Recognition of an L,D-transpeptidase by a minibinder

The target is an L,D-transpeptidase from Pseudomonadota.

Target sequence: MPGDLHVVPDDFFLYFMLKKGMAIRYGVGVGRKDLYESGVFTVARKAKWPWWRPTNAMIQREPNKYARFRNGLKGGPNNPLGARALYLYDDDGRDTYLRIHGTNAPETIGSAVSNGCARLTNKHVKDLYDRVAIGARVYLYPKLKGP

Starting binder sequence: MKITPLPPNPFRRVRVGGKVIIVPRRNYQYDNGELVVLVFIWERELDDTKDYDPNIGEVRVVPFKSVEEAEEYVKKVIEELKKQQ

This is the structural model for those sequences.
């Protein structure tokens, strides 16, 4: 459907659907299995230069790395979400904590390492952000490769 | 809605008539029985040293409800591109 997003983690691509069977393809990095969840979601919120806060699970697993950010990190060049974020909600209207976002580590694009559900370069996520409407459907496909 | 991965496709790139046809690593099926099979047609050189292409660009994406229909479509596209050479 035009306006929908499809994230194919095993291929490291995100597709933004256009009319007439066309799409714009973006290279992505994908998150670890505890930060990535397959299913169909909705973009309920968008933010430029978003605040970032690690999940409680991230802090519990790696407190030496994440506990200092419990109160959040302001948007900026050192923020893991980079320049833009798209926030994914489930059918009950609940925040899933899944994000499609930019990055402060562009070298991780095309790999299955680090945090975040789907990461794009800041250049690419700015382009995607301007195309995506609130209410857009997001298909997150199953991730079969390791964590 | 759940999305179930299907077995991997055996090939990922076919070069014909100055274009590249990319078949996804695998196909997927929704729990309502619908099958999502994607074929990408790209008109420019891709980096053959990577399993992915980091570039942004437009591609043709054609969904199908069966693997057989998708395979027939890929064969037809290859034949059409060979005629244009």
């Amino acid at each position: 459907m035009p306006g929908d997003l499809h994230v194919v983690p095993d291929d490291f691509f995100l597709y933004f659907m256009l009319k007439k069977g066309m799409a714009i393809r973006y290279g992505v990095g994908v998150g670890r299995k505890d930060l990535y969840e397959s299913g169909v979601f909705t973009v309920a919120r968008k933010a430029k230069w978003p605040w970032w806060r690690p999940t409680n699970a991230m802090i519990q697993r790696e407190p030496n790395k994440y506990a200092r950010f419990r109160n959040g990190l302001k948007g900026g060049p050192n923020n893991p979400l980079g320049a833009r974020a798209l926030y994914l909600y489930d059918d009950d209207g609940r925040d899933t904590y899944l994000r499609i976002h930019g990055t402060n580590a562009p070298e991780t694009i095309g790999s299955a390492v680090s945090n975040g559900c789907a990461r794009l370069t800041n250049k690419h996520v700015k382009d995607l952000y301007d195309r995506v409407a609130i209410g857009a459907r997001v298909y997150l496909y199953p991730k079969l490769k390791g964590p | 809605m759940k999305i179930t991965p299907l077995p991997p496709n055996p090939f990922r790139r076919v070069r014909v008539g100055g274009k590249v046809i990319i078949v996804p690593r695998r196909n997927y099926q929704y729990d309502n029985g619908e099958l999502v099979v994607l074929v990408f047609i790209w008109e420019r050189e891709l980096d053959d040293t990577k399993d992915y292409d980091p570039n942004i660009g437009e591609v043709r994406v054609v969904p199908f409800k069966s693997v057989e229909e998708a395979e027939e479509y890929v064969k037809k596209v290859i034949e059409e591109l060979k005629k244009q050479q």

Every structure and binding outcome described here is computed rather than measured.

1. The binder variant Arg26Gln/Phe40Met/Val59Lys/Val61Pro is predicted to impair binding severely, so the starting design remains the reference. In that design, Val59 and Val61 form backbone hydrogen bonds with target Ala23 and Gly21, while Phe40 rests on target Tyr15 and Arg26 on target Leu144. The variant cannot be placed reliably. Proline, which lacks an amide hydrogen, may disrupt the strand pairing, but no swap is isolated.

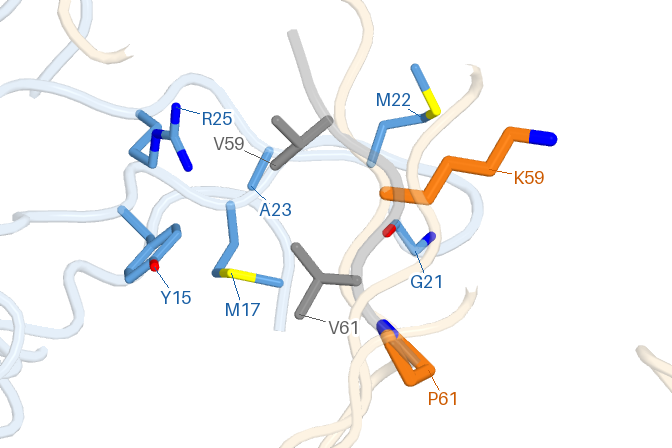
Val59Lys and Val61Pro near target Tyr15, Met17, Gly21 and Ala23, with old side chains gray, new ones orange and target residues blue. Throughout, dashed lines are the polar contacts of just the one model drawn; only those that persist from model to model count as bonds in the text.

2. Arg25Gln is predicted to improve binding greatly and becomes the reference. On its binder strand, Arg25 bonds to target Asp10 and Asp11 but sits against the like charge of target Lys145. Gln25 makes no lasting contact, and neighboring binder Arg26 takes over the salt bridge to target Asp11. The likely benefit is relief from repulsion with the charge pairing preserved.

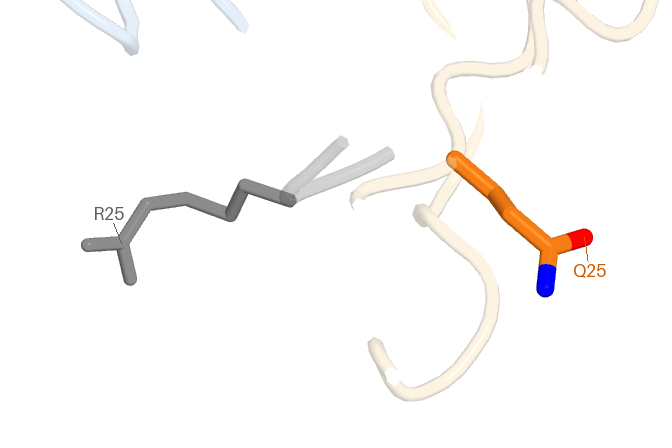
Arg25Gln, with the old binder superimposed on the new pose and no target residue near enough to draw.

3. Asn55Ala leaves predicted binding essentially unchanged and is not kept. This binder loop residue gives up its backbone bond and packing with target Gly27. Binder Tyr52 meanwhile gains contact with target Phe12 and Phe13, which may compensate.

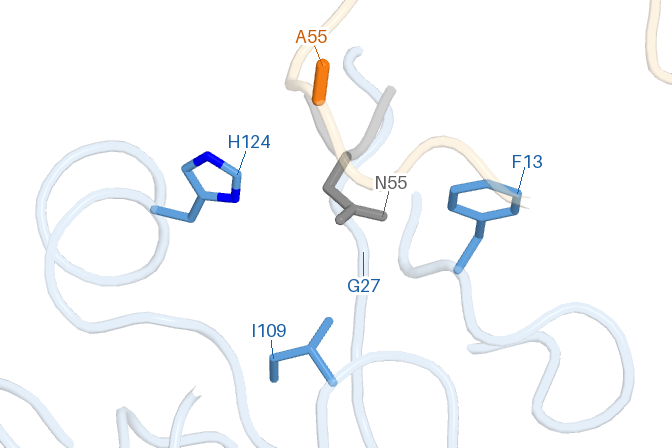
Asn55Ala with target Phe13, Gly27, Ile109 and His124.

4. With Leu6Lys/Leu38Arg/Asp53Ser/Glu58Tyr, the modelled interaction gets much weaker, and the reference stands. The binder adopts a different pose. Arg38 only grazes target Tyr141, against which leucine packs, and Ser53 lacks the aspartate's hydrogen bond to target His124. Tyr58 does settle on target Met22, apparently without offsetting these losses.

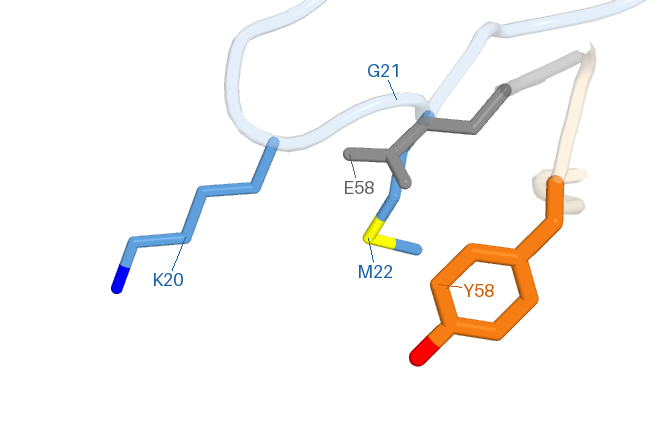
Glu58Tyr beside target Lys20, Gly21 and Met22, with the old binder superimposed on the new pose.

5. Ile3Thr is predicted to destabilize the complex markedly and is discarded. Ile3, on the binder's first strand, lies against target Val40, Tyr141 and Pro142, whereas the smaller, polar threonine merely brushes the proline. Binder Val61 also loses its packing on target Met17 and Ala23. This lone swap suggests that position 3 needs a substantial hydrophobic side chain.

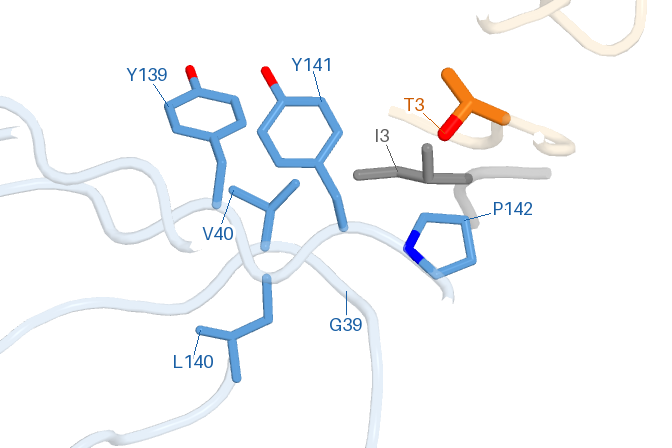
Ile3Thr with target Val40, Tyr139, Tyr141 and Pro142.

6. Asn55Asp/Glu58Leu/Arg60Pro/Val61Asn is far inferior by the score and is dropped. The pose shifts, and Asp55 forms a salt bridge with target Arg25. However, Pro60 loses the arginine's contact with target Met22, and Asn61 loses both the valine's backbone bond to target Gly21 and its packing on target Tyr15, Met17 and Ala23. Proline and asparagine are poor strand formers and plausibly loosen this end of the pairing.

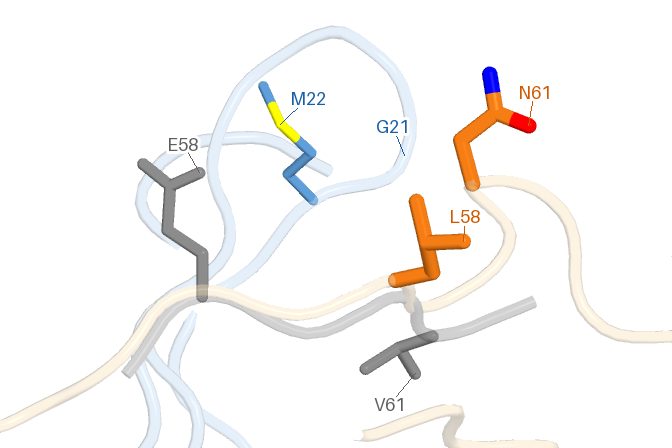
Val61Asn and Glu58Leu near target Gly21 and Met22, with the old binder overlaid on the new pose.

7. Ile3Asp/Arg26Glu/Tyr28Leu/Pro54Ala is predicted to impair binding drastically, and the reference is retained. No dependable pose emerges, leaving only the old contacts as a guide. Asp3 would bring charge to the hydrophobic patch that isoleucine covers, and Glu26 would face target Asp10 and Asp11, the arginine's salt bridge partners. Leu28 also removes a ring that rests on target Tyr141 and Pro142.

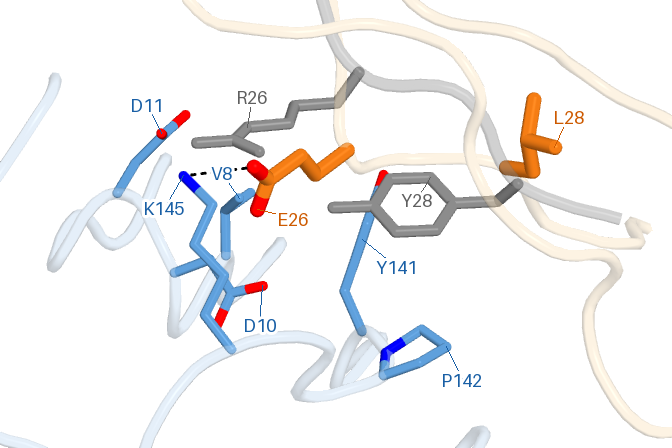
Arg26Glu and Tyr28Leu with target Val8, Asp10, Asp11, Tyr141 and Pro142.

8. The modelled interaction gets weaker with Arg26Gln/Phe40Leu/Asp53Gln/Gly57Leu, which is not adopted. Gln26 forfeits the salt bridges and Gln53 the bond to target His124, although Leu40 still meets target Tyr15. In a shifted pose, the backbone of Leu57 pairs with target Ala23 instead of target Arg25, suggesting that the binder strand has slipped out of register.

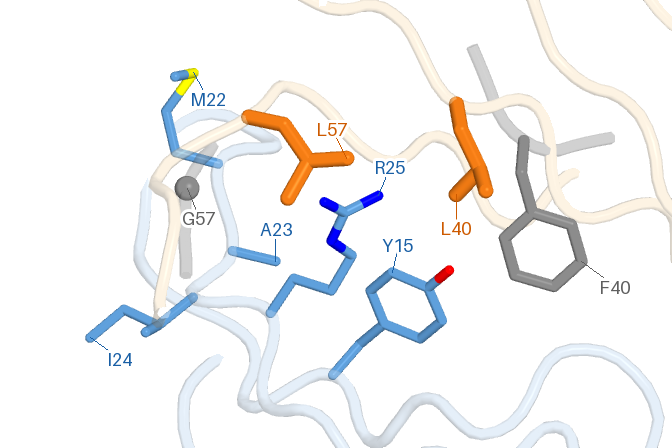
Gly57Leu and Phe40Leu near target Tyr15, Ala23 and Arg25, with the old binder overlaid on the new pose.

9. Tyr28Phe/Tyr30Asp/Val59Thr/Val61Arg is inferior by the score and is set aside. The strand again appears to slip: Thr59 bonds to target Gly21 rather than Ala23, and Arg61 leaves the valine's site on target Tyr15, Met17 and Ala23, a largely nonpolar surface probably ill suited to charge. Position 28 moves from target Tyr141 and Pro142 to target His6 and Tyr139, while Asp30 finds no stable partner.

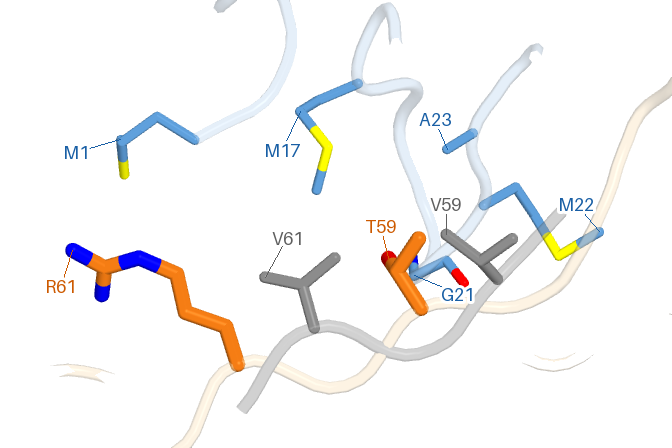
Val59Thr and Val61Arg near target Met1, Met17, Gly21 and Ala23, with the old binder superimposed on the new pose.

10. Pro54Phe is about level by the score, so proline stays. The new ring reaches from the binder loop to target Phe12, Phe13, Gly27, Ile109 and Gly110. That packing may be cancelled by the loss of the loop's hydrogen bonds to target Arg25, Gly27 and His124.

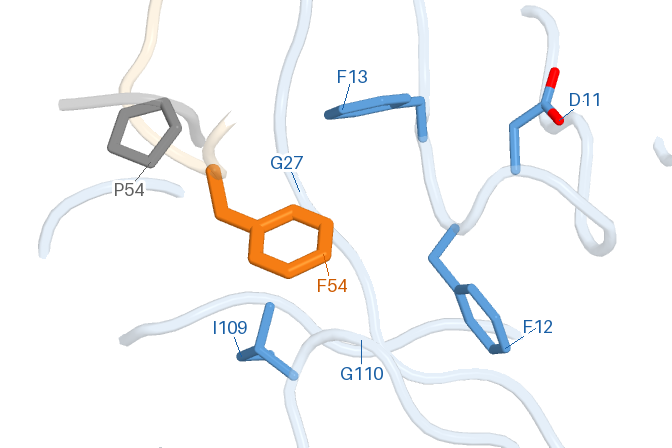
Pro54Phe with target Phe12, Phe13, Gly27, Ile109 and Gly110.

11. Gly57Asp/Glu58Ile/Arg60Asp/Pro63Glu is predicted to stabilize the complex and becomes the reference. Asp57 keeps the backbone bond to target Arg25 and adds a salt bridge to its side chain. Ile58 packs against target Leu18 and Met22, which glutamate only skims. Asp60 largely lets go of target Met22, and position 63 remains without a steady contact. Better matching of charge and hydrophobicity along the strand is a plausible cause, though the preceding loop also changes its contacts.

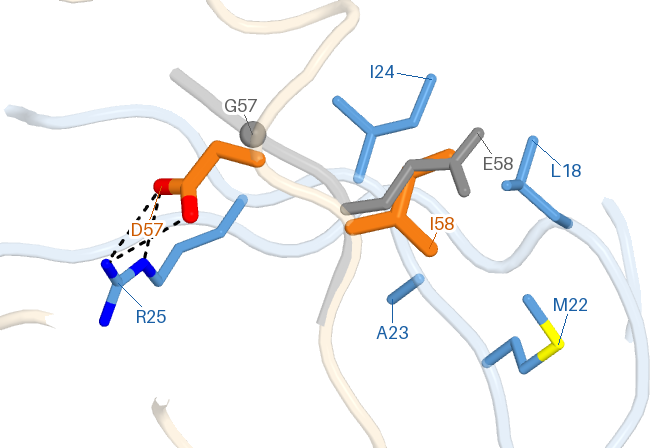
Glu58Ile and Gly57Asp with target Leu18, Met22, Ile24 and Arg25.

12. With Met1Arg/Tyr52Phe/Ile56Pro/Val61Leu, the modelled interaction gets stronger, and all four swaps enter the reference. Whereas Tyr52 bonds to target Arg25 and His124, Phe52 nestles among target Phe12, Phe13, Gly27, Ile109 and Gly110. Pro56 meets target Tyr26 and His124, where isoleucine had no lasting contact, and Leu61 keeps its strand bond while extending to target His6. Arg1 loses most of the methionine's contact with target Val40. Broader nonpolar packing may explain the gain, but no single swap can be credited.

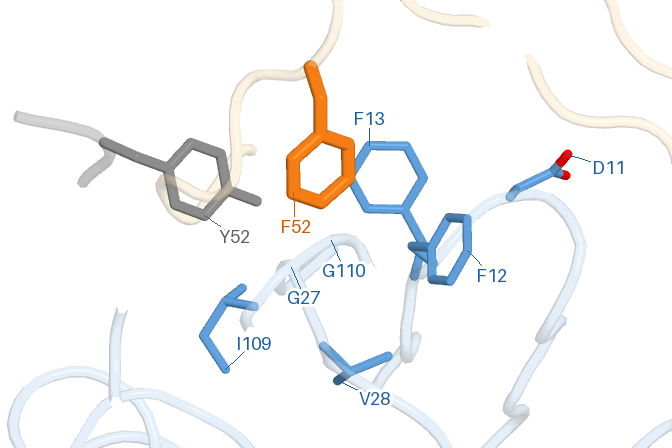
Tyr52Phe among target Phe12, Phe13, Gly27, Ile109 and Gly110, with the old binder overlaid on the new pose.

13. Arg26Met/Asp53Arg/Ile58Leu/Val59Met is predicted to destabilize the complex severely and is rejected. With no trustworthy pose, explanations are tentative. Met26 cannot form the salt bridge to target Asp11, and Arg53 could repel target Arg25. Leu58 and Met59 replace strand-favoring, beta-branched residues that sit on target Met22 and on target Tyr15, Ala23 and Arg25, respectively.

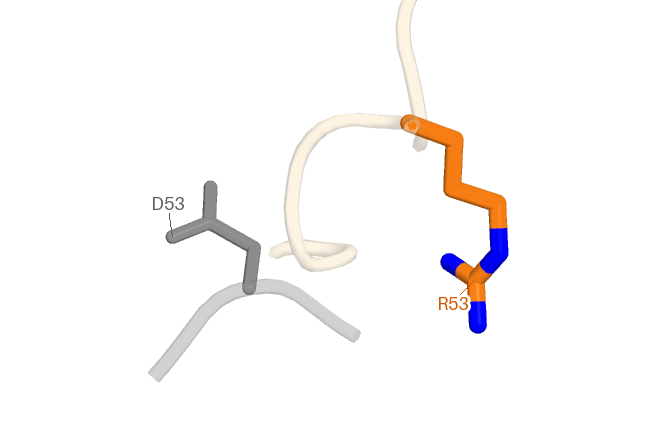
Asp53Arg, with the variant superimposed on the earlier design's pose and no target residue near enough to draw.

14. By the score, Thr4His/Pro54Phe/Val59Glu/Leu61Val is far inferior, and the reference holds. Glu59 keeps its backbone bond and gains a salt bridge to target Arg25, yet lacks the valine's packing on target Tyr15 and Ala23. Phe54 trades a backbone bond with target Gly27 for one with target His124, Val61 no longer reaches target His6, and position 4 stays peripheral. Placing a carboxylate at the largely nonpolar site of position 59 may cost more than the salt bridge returns.

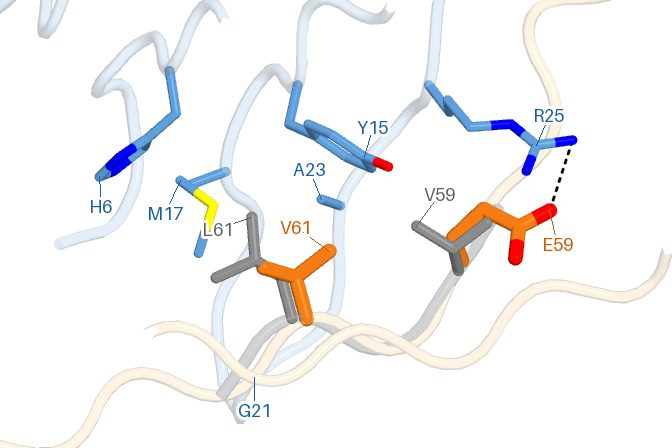
Leu61Val and Val59Glu with target His6, Tyr15, Met17, Ala23 and Arg25.

15. Asn55Asp has no appreciable effect on predicted binding and is not carried forward. Either loop residue makes only glancing contact with target Arg25 and His124, so the added charge seems to find no firm partner.

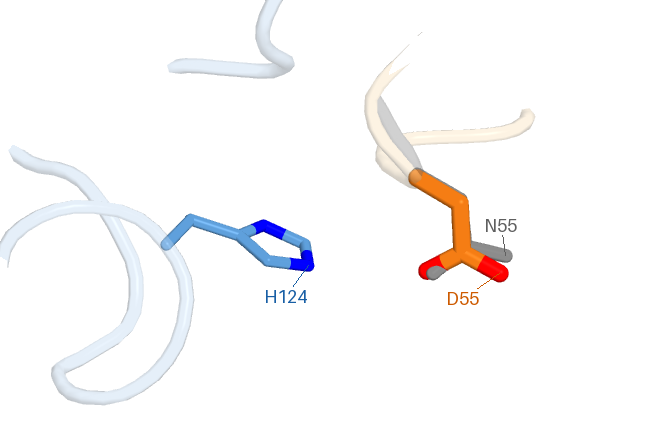
Asn55Asp beside target His124.

16. With Leu38Ile, the modelled interaction stays about as strong, and the reference keeps leucine. Both isomers pack from a binder strand against target Tyr141, which appears to accept either shape. A new contact between binder Leu61 and target Ala23 brings no evident advantage.

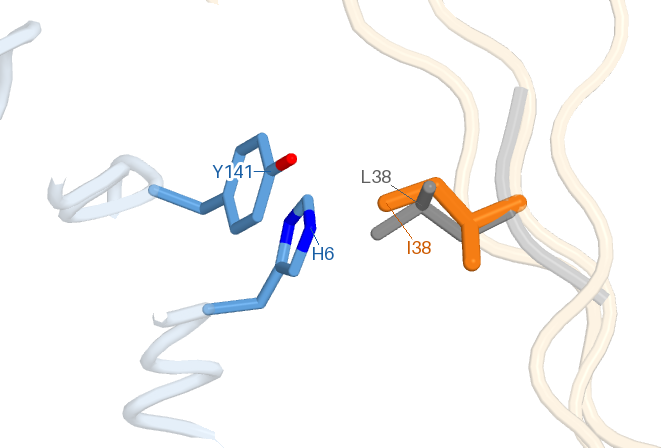
Leu38Ile with target His6 and Tyr141.

The best design overall is variant 12, which carries Met1Arg/Arg25Gln/Tyr52Phe/Ile56Pro/Gly57Asp/Glu58Ile/Arg60Asp/Val61Leu/Pro63Glu. It is far superior to the start by the score, and its interface is predicted with confidence.

Final binder sequence: RKITPLPPNPFRRVRVGGKVIIVPQRNYQYDNGELVVLVFIWERELDDTKDFDPNPDIVDLVEFKSVEEAEEYVKKVIEELKKQQ

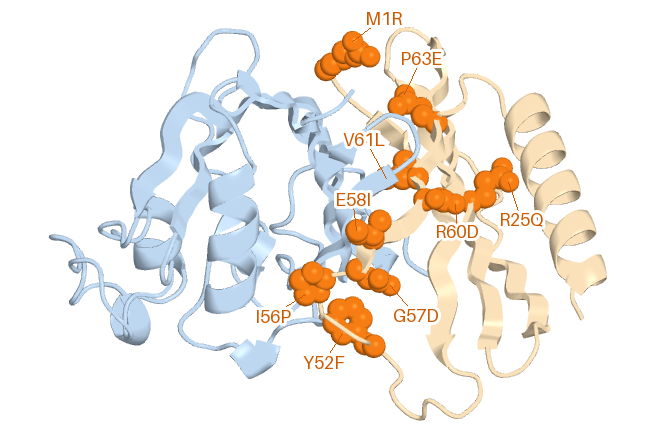
The whole final complex, with the target pale blue, the binder pale orange and side chains that differ from the start as orange spheres.

The predictions favor a binder strand whose positions 57, 59 and 61 pair with the backbone of target Arg25, Ala23 and Gly21. Aliphatic side chains suit it, with Ile58 on target Met22 and Val59 and Leu61 around target Tyr15. Aspartate fits at 57, although its salt bridge does not persist in the final model. In the preceding loop, the favored combination sets Phe52 against target Phe12, Phe13 and Ile109, and Pro56 against target Tyr26 and His124.

Elsewhere, the models favor hydrophobic cover of the target's Tyr141 region by binder Ile3, Tyr28 and leucine or isoleucine at 38, with the clearest evidence for Ile3. Binder Phe40 and Trp42 supply aromatic packing on target Tyr15 and Phe13. Near target Asp11 and Lys145, the preferred arrangement is neutral glutamine at binder position 25 and arginine at 26. The predictions argue against a small polar residue at 3 and, less directly because the swaps came in groups, against losing Arg26, placing polar or charged residues at 59 or 61, or introducing proline at 60 or 61.